The binder in this study, a 65-residue minibinder, covers a patch of a Bacillus cereus glycosyltransferase where an exposed strand edge runs beside a loop and a helix. All structures and outcomes are computed rather than measured, with each change judged by how well its predicted interface rates.

The target sequence is: KRWRLHQSLTYHHRGRYIAFLDSDDIWLPHKLKTQLLFMEEMNIAFSYASYSLIDENGNELNREVSAPKSVDYHYLVGNTIIGCLTVMIDREKIPYVEMPSIQPEDTALWLNLLHEGYEAKGIQQVLAKYRIVTNSVSRNKIRAAFRYWKLLREQERLNSVQIFYYFSKYAYHAYKKNKINVVGKTQL

The binder starts as: MRKFLLEKANSFTGEKDREKYLEAVEQLDEAIAEARKKGIKLKPTPLIVFLRGKDAAIFIAYKDE

Modelled complex:
């Protein structure tokens, strides 16, 4: 069965804040408290945080993906640094939130929000744990890269020169993350 | 309000997903309590949490009042 998010989050759901959690991943006990207060105190509509990595069995890999203070479109399109499991969105400030139909759907959503002029702000505290497969086969990495290339071409409508430039940056950052950790999932 | 969220928990078919939902509700309660202790005017604010990885979107709607 393929993983899928809802295509519409805004018109049929009650609630002000949207947050995401894969069944394989873990929020730390203080995540919602820390992040909700951050968003309220700093008047932030779109936030993310640092997260650590765990293996298939839940053991700490003692690796961290550190959240930058802020992310704009050009930064994100070349570096998939925003972990979906750490994102919170305030629907009072972002009244129209709709999941795109292209994979990876979460990255596609972030890019749409940044295009609309919203800023993503980060918490430099680990608030979640991301589960990966530590001996993953190269096929999974190639598949993730292909999906990202399609995203740049089909949704972002970048020309071939732009795709080569941003895809090269994406590959460099994925390589750096892989040198530290084994990548078993799409880099959201 | 809390009764509604607890009744929603019974709709999950997976024990791990239900546990994650209940943990999120507890975290939200703690966030509201901490804001009150700090004097922060945080209304008890509904939160939507979506669980993925089983081809189903599960959301937590927490209507305040």
């Amino acid at each position: 069965k393929r993983w899928r998010l809802h295509q519409s989050l805004t018109y049929h759901h009650r609630g002000r804040y949207i947050a995401f959690l894969d069944s394989d991943d873990i929020w730390l006990p203080h995540k919602l408290k820390t992040q909700l207060l951050f968003m309220e105190e700093m008047n932030i509509a779109f936030s993310y945080a640092s997260y650590s990595l765990i293996d298939e069995n839940g053991n700490e890999l003692n690796r961290e993906v550190s959240a930058p203070k802020s992310v704009d479109y050009h930064y994100l399109v070349g570096n998939t640094i925003i972990g979906c499991l750490t994102v919170m969105i305030d629907r009072e400030k972002i009244p129209y939130v709709e999941m795109p139909s292209i994979q990876p759907e979460d990255t596609a959503l972030w890019l749409n929000l940044l295009h609309e002029g919203y800023e993503a702000k980060g918490i430099q505290q680990v608030l979640a744990k991301y589960r990966i497969v530590t001996n993953s086969v190269s096929r999974n990495k190639i598949r993730a890269a292909f999906r990202y290339w399609k995203l740049l071409r089909e949704q972002e409508r970048l020309n071939s020169v732009q795709i080569f430039y941003y895809f090269s940056k994406y590959a460099y950052h994925a390589y750096k993350k892989n040198k530290i950790n084994v990548v078993g999932k799409t880099q959201l | 309000m809390r009764k509604f969220l607890l009744e929603k928990a019974n709709s999950f078919t997976g024990e791990k997903d239900r546990e994650k939902y209940l943990e999120a509700v507890e975290q939200l309660d703690e966030a509201i309590a901490e804001a009150r202790k700090k004097g922060i005017k945080l209304k008890p604010t509904p939160l939507i949490v979506f669980l993925r990885g089983k081809d189903a979107a599960i959301f937590i709607a927490y209507k305040d009042e």

Every swap is in the binder, and each variant is built on and compared with the working design, the best so far. Target residues are always identified as such.

What does p.Ile40Glu/p.Ile48Val do? Loop residue Ile40 touches target Glu41, while Ile48, in the first strand, lies against target Gly15, Ile18 and Arg91. The variant ranks lower, with no reliable placement on the target. Glu40 may repel target Glu41, though neither swap is tested alone.

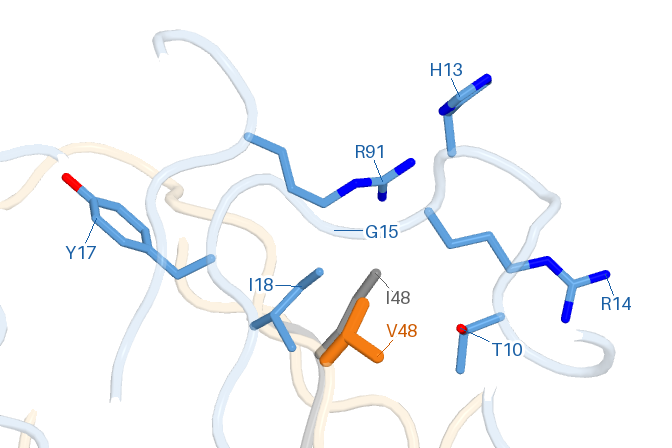
Swap p.Ile48Val near target Gly15, Ile18 and Arg91, with the old side chain gray, the new one orange and target residues blue. These views use one predicted model apiece and draw its polar contacts as dashes; the text follows the consensus of the predictions, so the two can differ.

How does p.Lys20Ala/p.Glu30Phe/p.Val49Tyr fare? Lys20 hydrogen-bonds to the backbone of target Asp25, Glu30 grazes target Pro29 and Lys33, and Val49 rests on target Trp27. The modelled interface deteriorates, leaving the pose uncertain. Alanine cannot supply lysine's bond, and tyrosine may crowd the tryptophan.

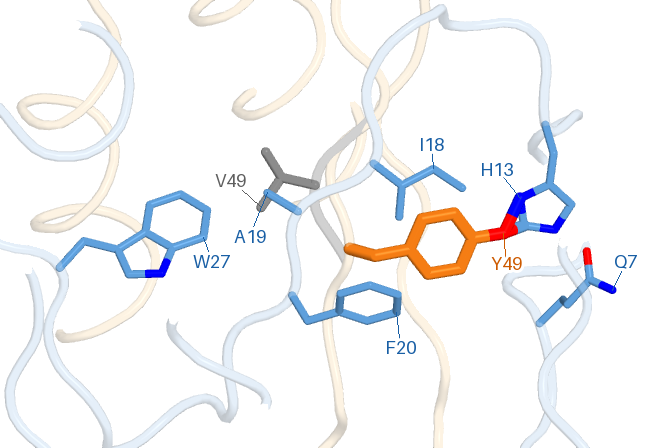
Swap p.Val49Tyr near target Phe20 and Trp27.

What about p.Glu34Gln/p.Phe50Leu/p.Arg52Pro? Glu34 meets target Lys33 and Leu37, Phe50 meets target His6, Ile18 and Phe20, and Arg52 forms a salt bridge with target Asp22. The combination is predicted to weaken binding, and no clear pose emerges. Proline, lacking both a charge and a backbone NH, could disrupt the bridge and the strand pairing.

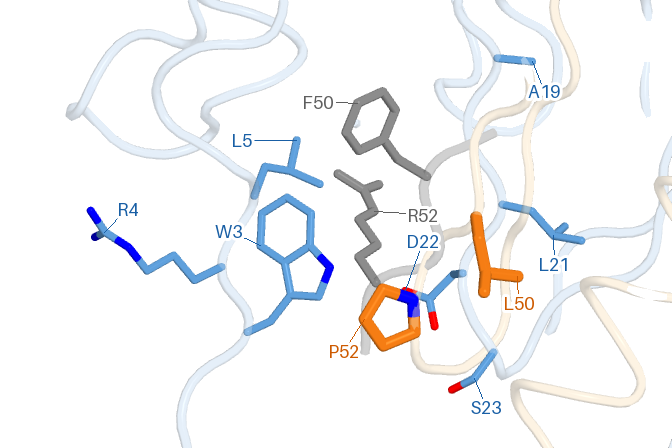
Swaps p.Phe50Leu/p.Arg52Pro, overlaid on the earlier pose, near target Leu21, Asp22 and Ser23.

Where does p.Ala24Phe/p.Ala35Gly/p.Phe50Thr lead? Besides changing Phe50, it replaces two helix alanines that brush target Trp27 and Leu32 (Ala24) and Leu37 (Ala35). It ranks lower and cannot be placed reliably. Crowding at 24, a looser helix at 35 or reduced packing at 50 could each contribute.

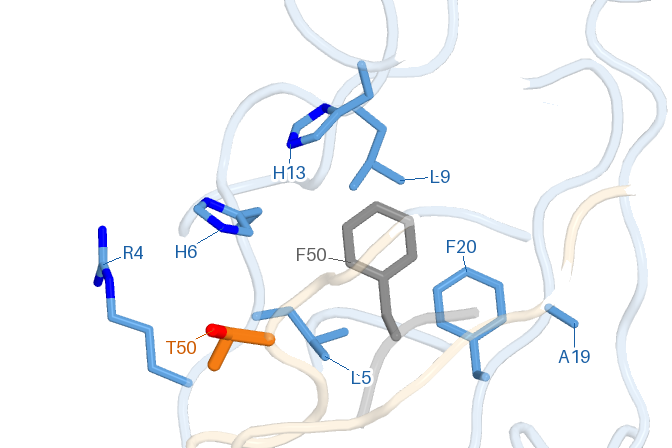
Swap p.Phe50Thr, overlaid on the earlier pose, near target His6 and Phe20.

And p.Phe50Glu alone? Phe50 packs by its ring and pairs its backbone with target Ala19 and Leu21. The modelled interface deteriorates, with no dependable pose. In this design, trading the ring for a charge probably costs hydrophobic packing that nothing replaces.

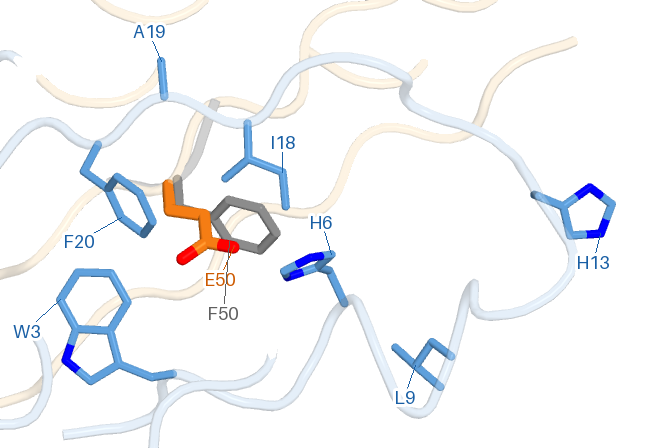
Swap p.Phe50Glu near target His6, Ile18 and Phe20.

What follows from p.Gln27Val/p.Ala31Val/p.Ile48His? Gln27 hydrogen-bonds to the backbone of target Leu28, Lys31 and Leu32, Ala31 touches target Lys33, and Ile48 sits on the target's strand edge. The variant ranks far lower, and its placement is unresolved. Valine cannot reproduce glutamine's bonds, one plausible cause among the three swaps.

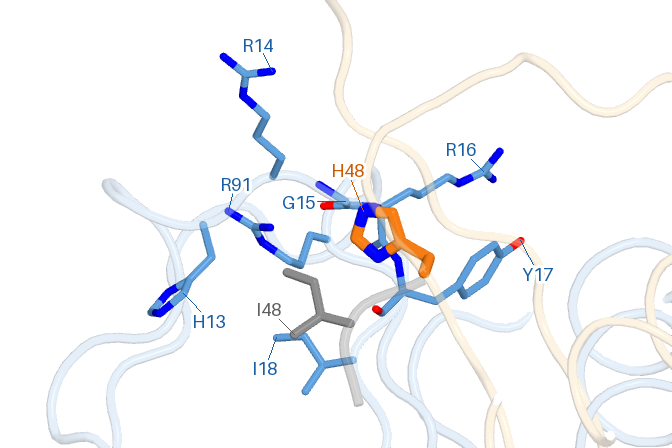
Swap p.Ile48His, overlaid on the earlier pose, near target Gly15, Tyr17 and Ile18.

How does the interface respond to p.Lys20Leu/p.Leu42Phe/p.Phe59Trp? Lys20 lies along target Leu21 and Ser23, Leu42 touches target Glu40, and Phe59 has no lasting contact. Predicted binding weakens, and the pose is in doubt. Leucine, like alanine, cannot bond to target Asp25, though the larger rings may also matter.

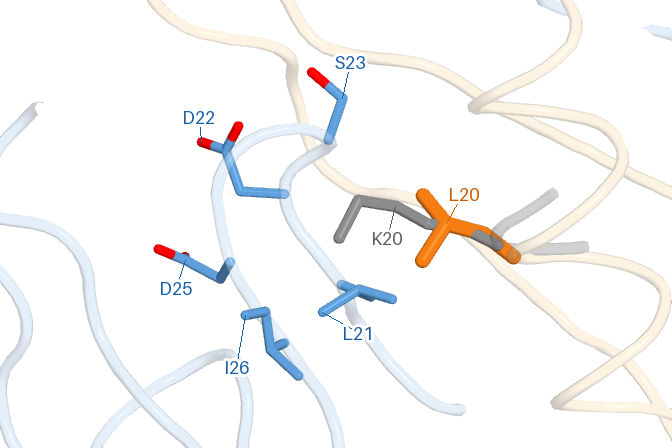
Swap p.Lys20Leu near target Leu21, Ser23 and Asp25.

What comes of p.Gln27Tyr/p.Arg52Asp/p.Asp55Met? Gln27 bonds to the target backbone, Arg52 pairs with target Asp22, and Asp55 skims target Arg4. The modelled interface deteriorates sharply, with no trustworthy pose. Likely reasons are the loss of glutamine's amide and an acid now facing target Asp22.

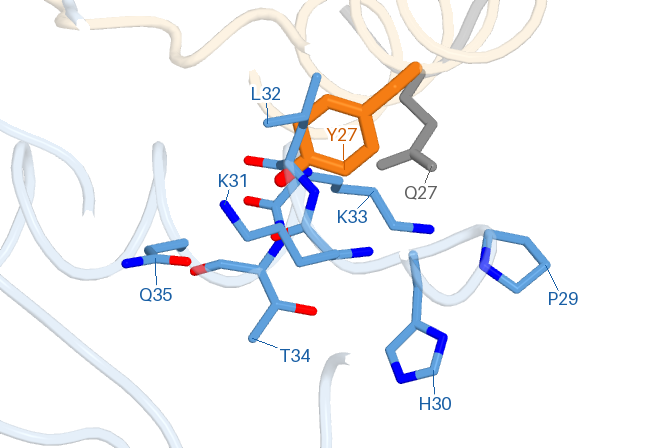
Swap p.Gln27Tyr, overlaid on the earlier pose, near target Pro29, Lys31 and Leu32.

What happens with p.Thr45Asp/p.Leu51Phe? Thr45 touches target Tyr17, and Leu51 touches target Leu21. The variant ranks higher and becomes the working design. In a shifted pose, Asp45 meets target Arg14 and pairs backbones with target Arg16, while Phe51 covers target Leu21 and Ser23. Binder Asp17 and Glu30 gain hydrogen bonds to target Ser23 and His30, respectively, although some packing is lost elsewhere. An acid beside arginines and a broader hydrophobic face may both help.

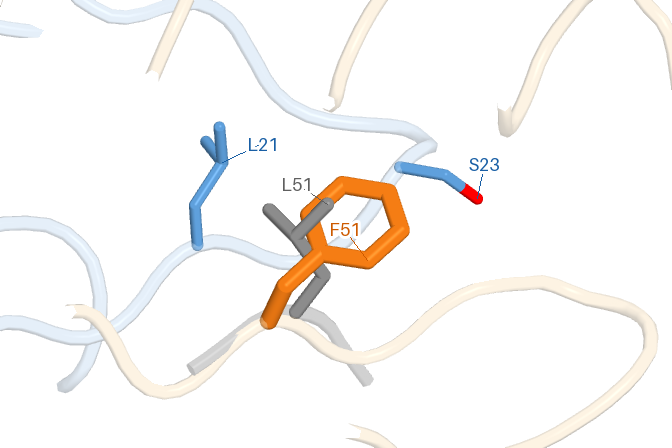
Swap p.Leu51Phe near target Leu21 and Ser23.

What is the effect of p.Lys8Glu/p.Lys16Glu/p.Pro44Asp? Lys8 has no stable partner, Lys16 bridges to target Asp24 but sits near target Arg131, and Pro44 grazes target Arg14. This set is predicted to weaken binding. Glu8 only brushes target His6, Glu16 and Asp44 hold no contact, and binder Asp17 loses its bond. Giving up the salt bridge may outweigh any relief of repulsion.

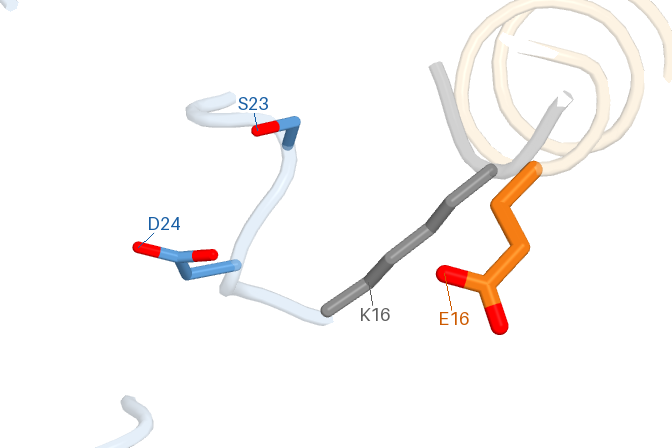
Swap p.Lys16Glu near target Ser23 and Asp24.

How does p.Asp17Met compare? Asp17 hydrogen-bonds to target Ser23. The variant ranks lower. Methionine still packs against that serine, which suggests that packing does not make up for the polar bond here.

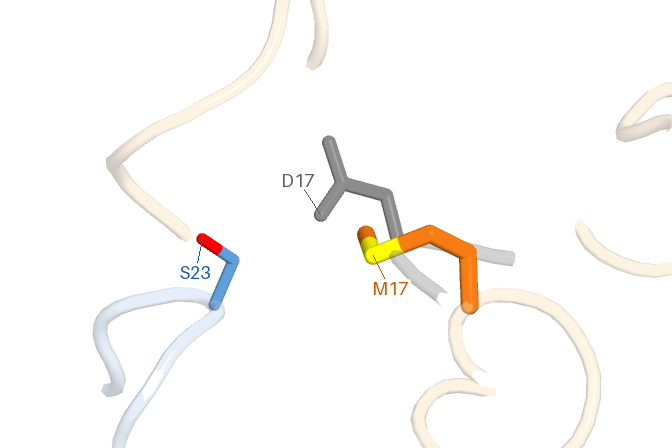
Swap p.Asp17Met near target Ser23.

What does p.Lys41Gln/p.Phe51Asn change? Lys41 bonds through its backbone to target Arg16, and Phe51 covers target Leu21 and Ser23. The modelled interface deteriorates. Gln41 keeps its bond, but the pose moves, Asn51 only skims target Arg4 and Ser23, and binder Asp17 loses its bond. Lost hydrophobic cover on target Leu21 is the likelier cause.

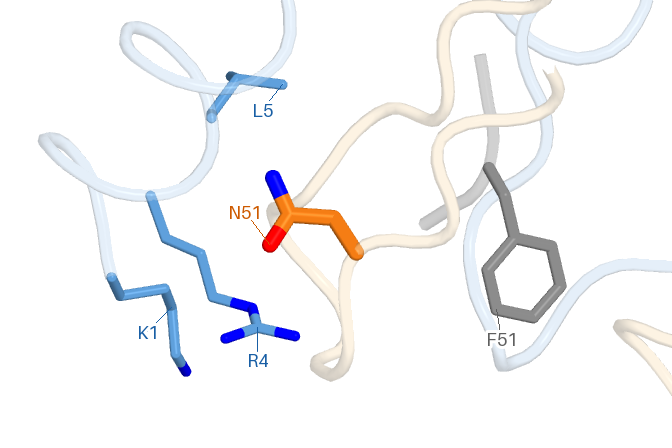
Swap p.Phe51Asn, with the old binder overlaid on the new pose, near target Arg4 and Leu5.

What about p.Tyr62Phe? Tyr62, in the second strand, has no persistent target contact. The ranking is essentially unchanged, and the working design keeps tyrosine. Phenylalanine finds no partner either, so the hydroxyl seems to matter little in this pose.

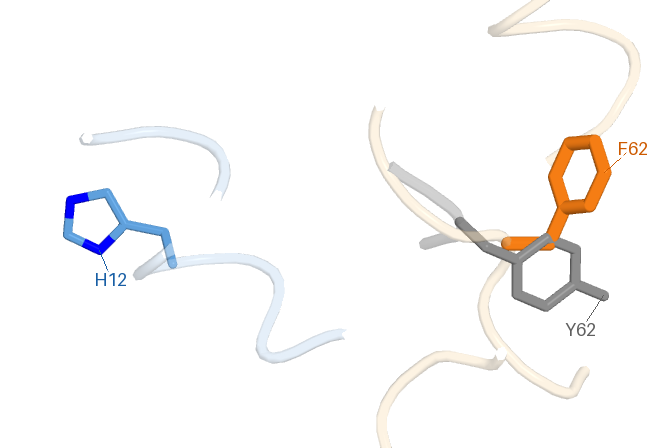
Swap p.Tyr62Phe near target His12.

How does p.Lys38Arg/p.Ile48Val/p.Ile58Thr fare? Lys38 rests on target Leu37, Ile48 touches target Gly15, and Ile58 makes no regular contact. The modelled interface improves, and all three swaps are carried forward. Arg38 adds a salt bridge with target Glu41, Val48 keeps the strand pairing and also meets target Ile18, and Thr58 brushes target Leu5. The bridge may help, but the credit cannot be divided. Val48 also appeared in the first variant, so that setback need not have been its doing.

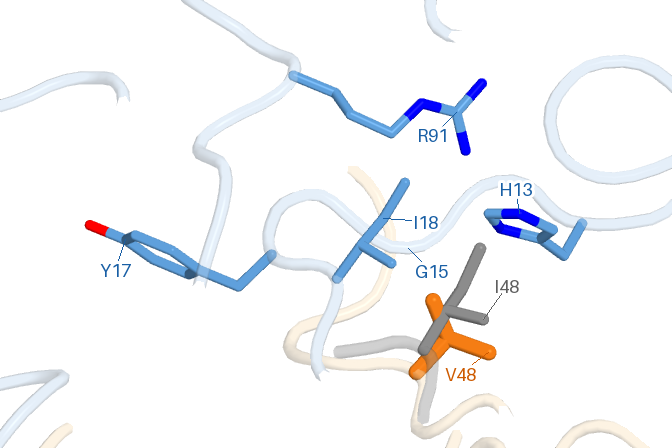
Swap p.Ile48Val near target Gly15, Tyr17 and Ile18.

What does p.Pro46Asp do? Pro46, just before the first strand, makes a backbone bond with target Tyr17. The swap is predicted to strengthen binding and joins the working design. Asp46 pairs backbones with target Arg16 as well as Tyr17 and packs on that arginine, while binder Lys41 and Asp45 lose their bonds to it. Binder Arg52 gains a bridge to target Asp106. A free backbone NH and a negative charge plausibly suit this basic loop.

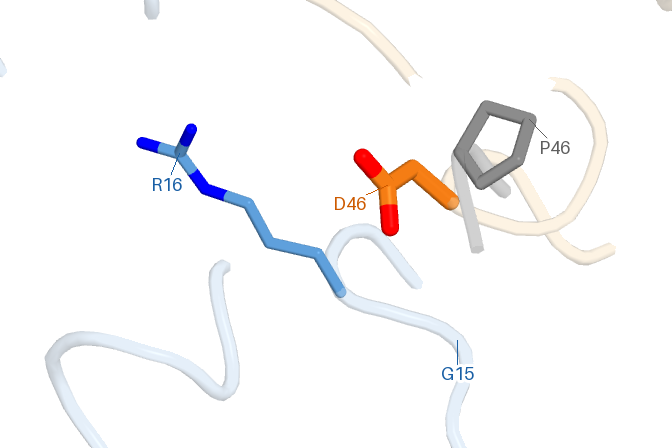
Swap p.Pro46Asp near target Gly15 and Arg16.

Where does p.Lys20Arg/p.Ala24Asp/p.Thr58Ile lead? Lys20 bonds to the backbone of target Asp25, Ala24 lightly touches target Leu21 and Trp27, and Thr58 now has no firm contact. The variant ranks much lower. Arg20 bonds to target Ser23 and Asp25, and Ile58 stays unengaged, but binder Asp24 presses on target Leu21 and Trp27. Burying a charge against those hydrophobic residues is the likeliest cost, and binder Asp17, Gln27 and Arg52 also lose contacts.

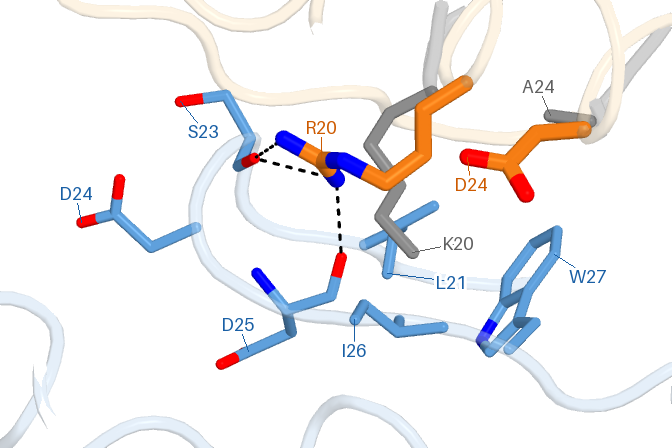
Swaps p.Lys20Arg/p.Ala24Asp, with the old binder overlaid on the new pose, near target Leu21, Asp25 and Trp27.

What comes of p.Phe50Glu/p.Ala56Gly/p.Ala61Ile? Phe50 now lies against target Leu9 and Phe20, Ala56 grazes target Arg2, and Ala61 has no consistent partner. The modelled interface improves, and the swaps are kept. The pose shifts: Glu50 retains the backbone pairing and packs on target Ile18 and Phe20, Gly56 holds no contact, and Ile61 reaches target Leu5. Binder Leu47 gains target Met88, while the bridge to target Asp106 is lost. Glu50 alone lowered the starting design's rank, so new packing elsewhere may be what makes it tolerable here.

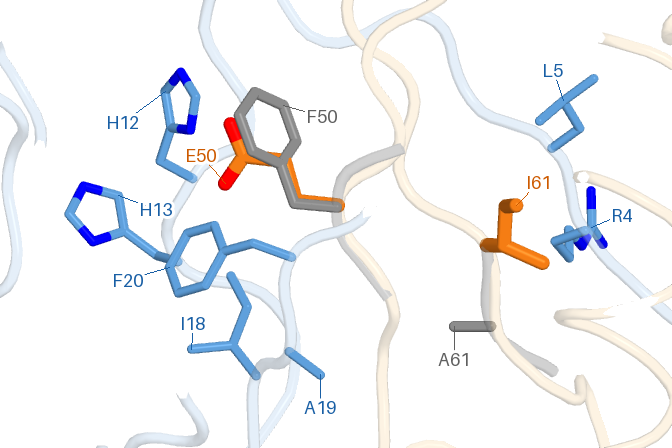
Swaps p.Phe50Glu/p.Ala61Ile near target Leu5, Ile18 and Phe20.

This last variant is the best overall, ranking far above the start with a confidently predicted interface: MRKFLLEKANSFTGEKDREKYLEAVEQLDEAIAEARKRGIKLKPDDLVVEFRGKDGATFIIYKDE

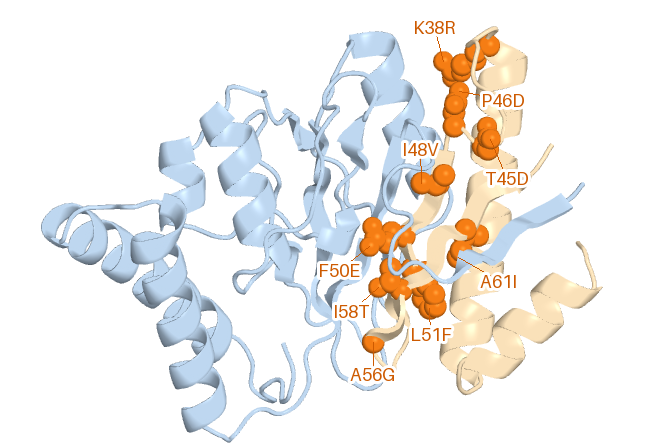
The final complex, with the target pale blue, the binder pale orange and side chains that differ from the start as orange spheres.

The predictions favor a binder that pairs backbones with the target from Arg16 to Ser23, using positions 46, 48, 50 and 52. Along that stretch they favor aspartate at 46, compact hydrophobic residues at 47 to 49, and phenylalanine at 51 over target Leu21, while the best side chain at 50 depends on context. In the final model, the second strand also pairs with target Arg4 and His6, and hydrophobic residues at 59 and 61 cover target Leu5.

On the helix, the favored design keeps Lys20 and Gln27 bonding to the target backbone, with Glu30 and Arg38 opposite target Lys33 and Glu41. Most of this evidence comes from combined swaps, but it argues against a charged or bulky residue at 24, a small polar one at 51, proline or an acid at 52, and giving up the side-chain hydrogen bonds at 20 and 27.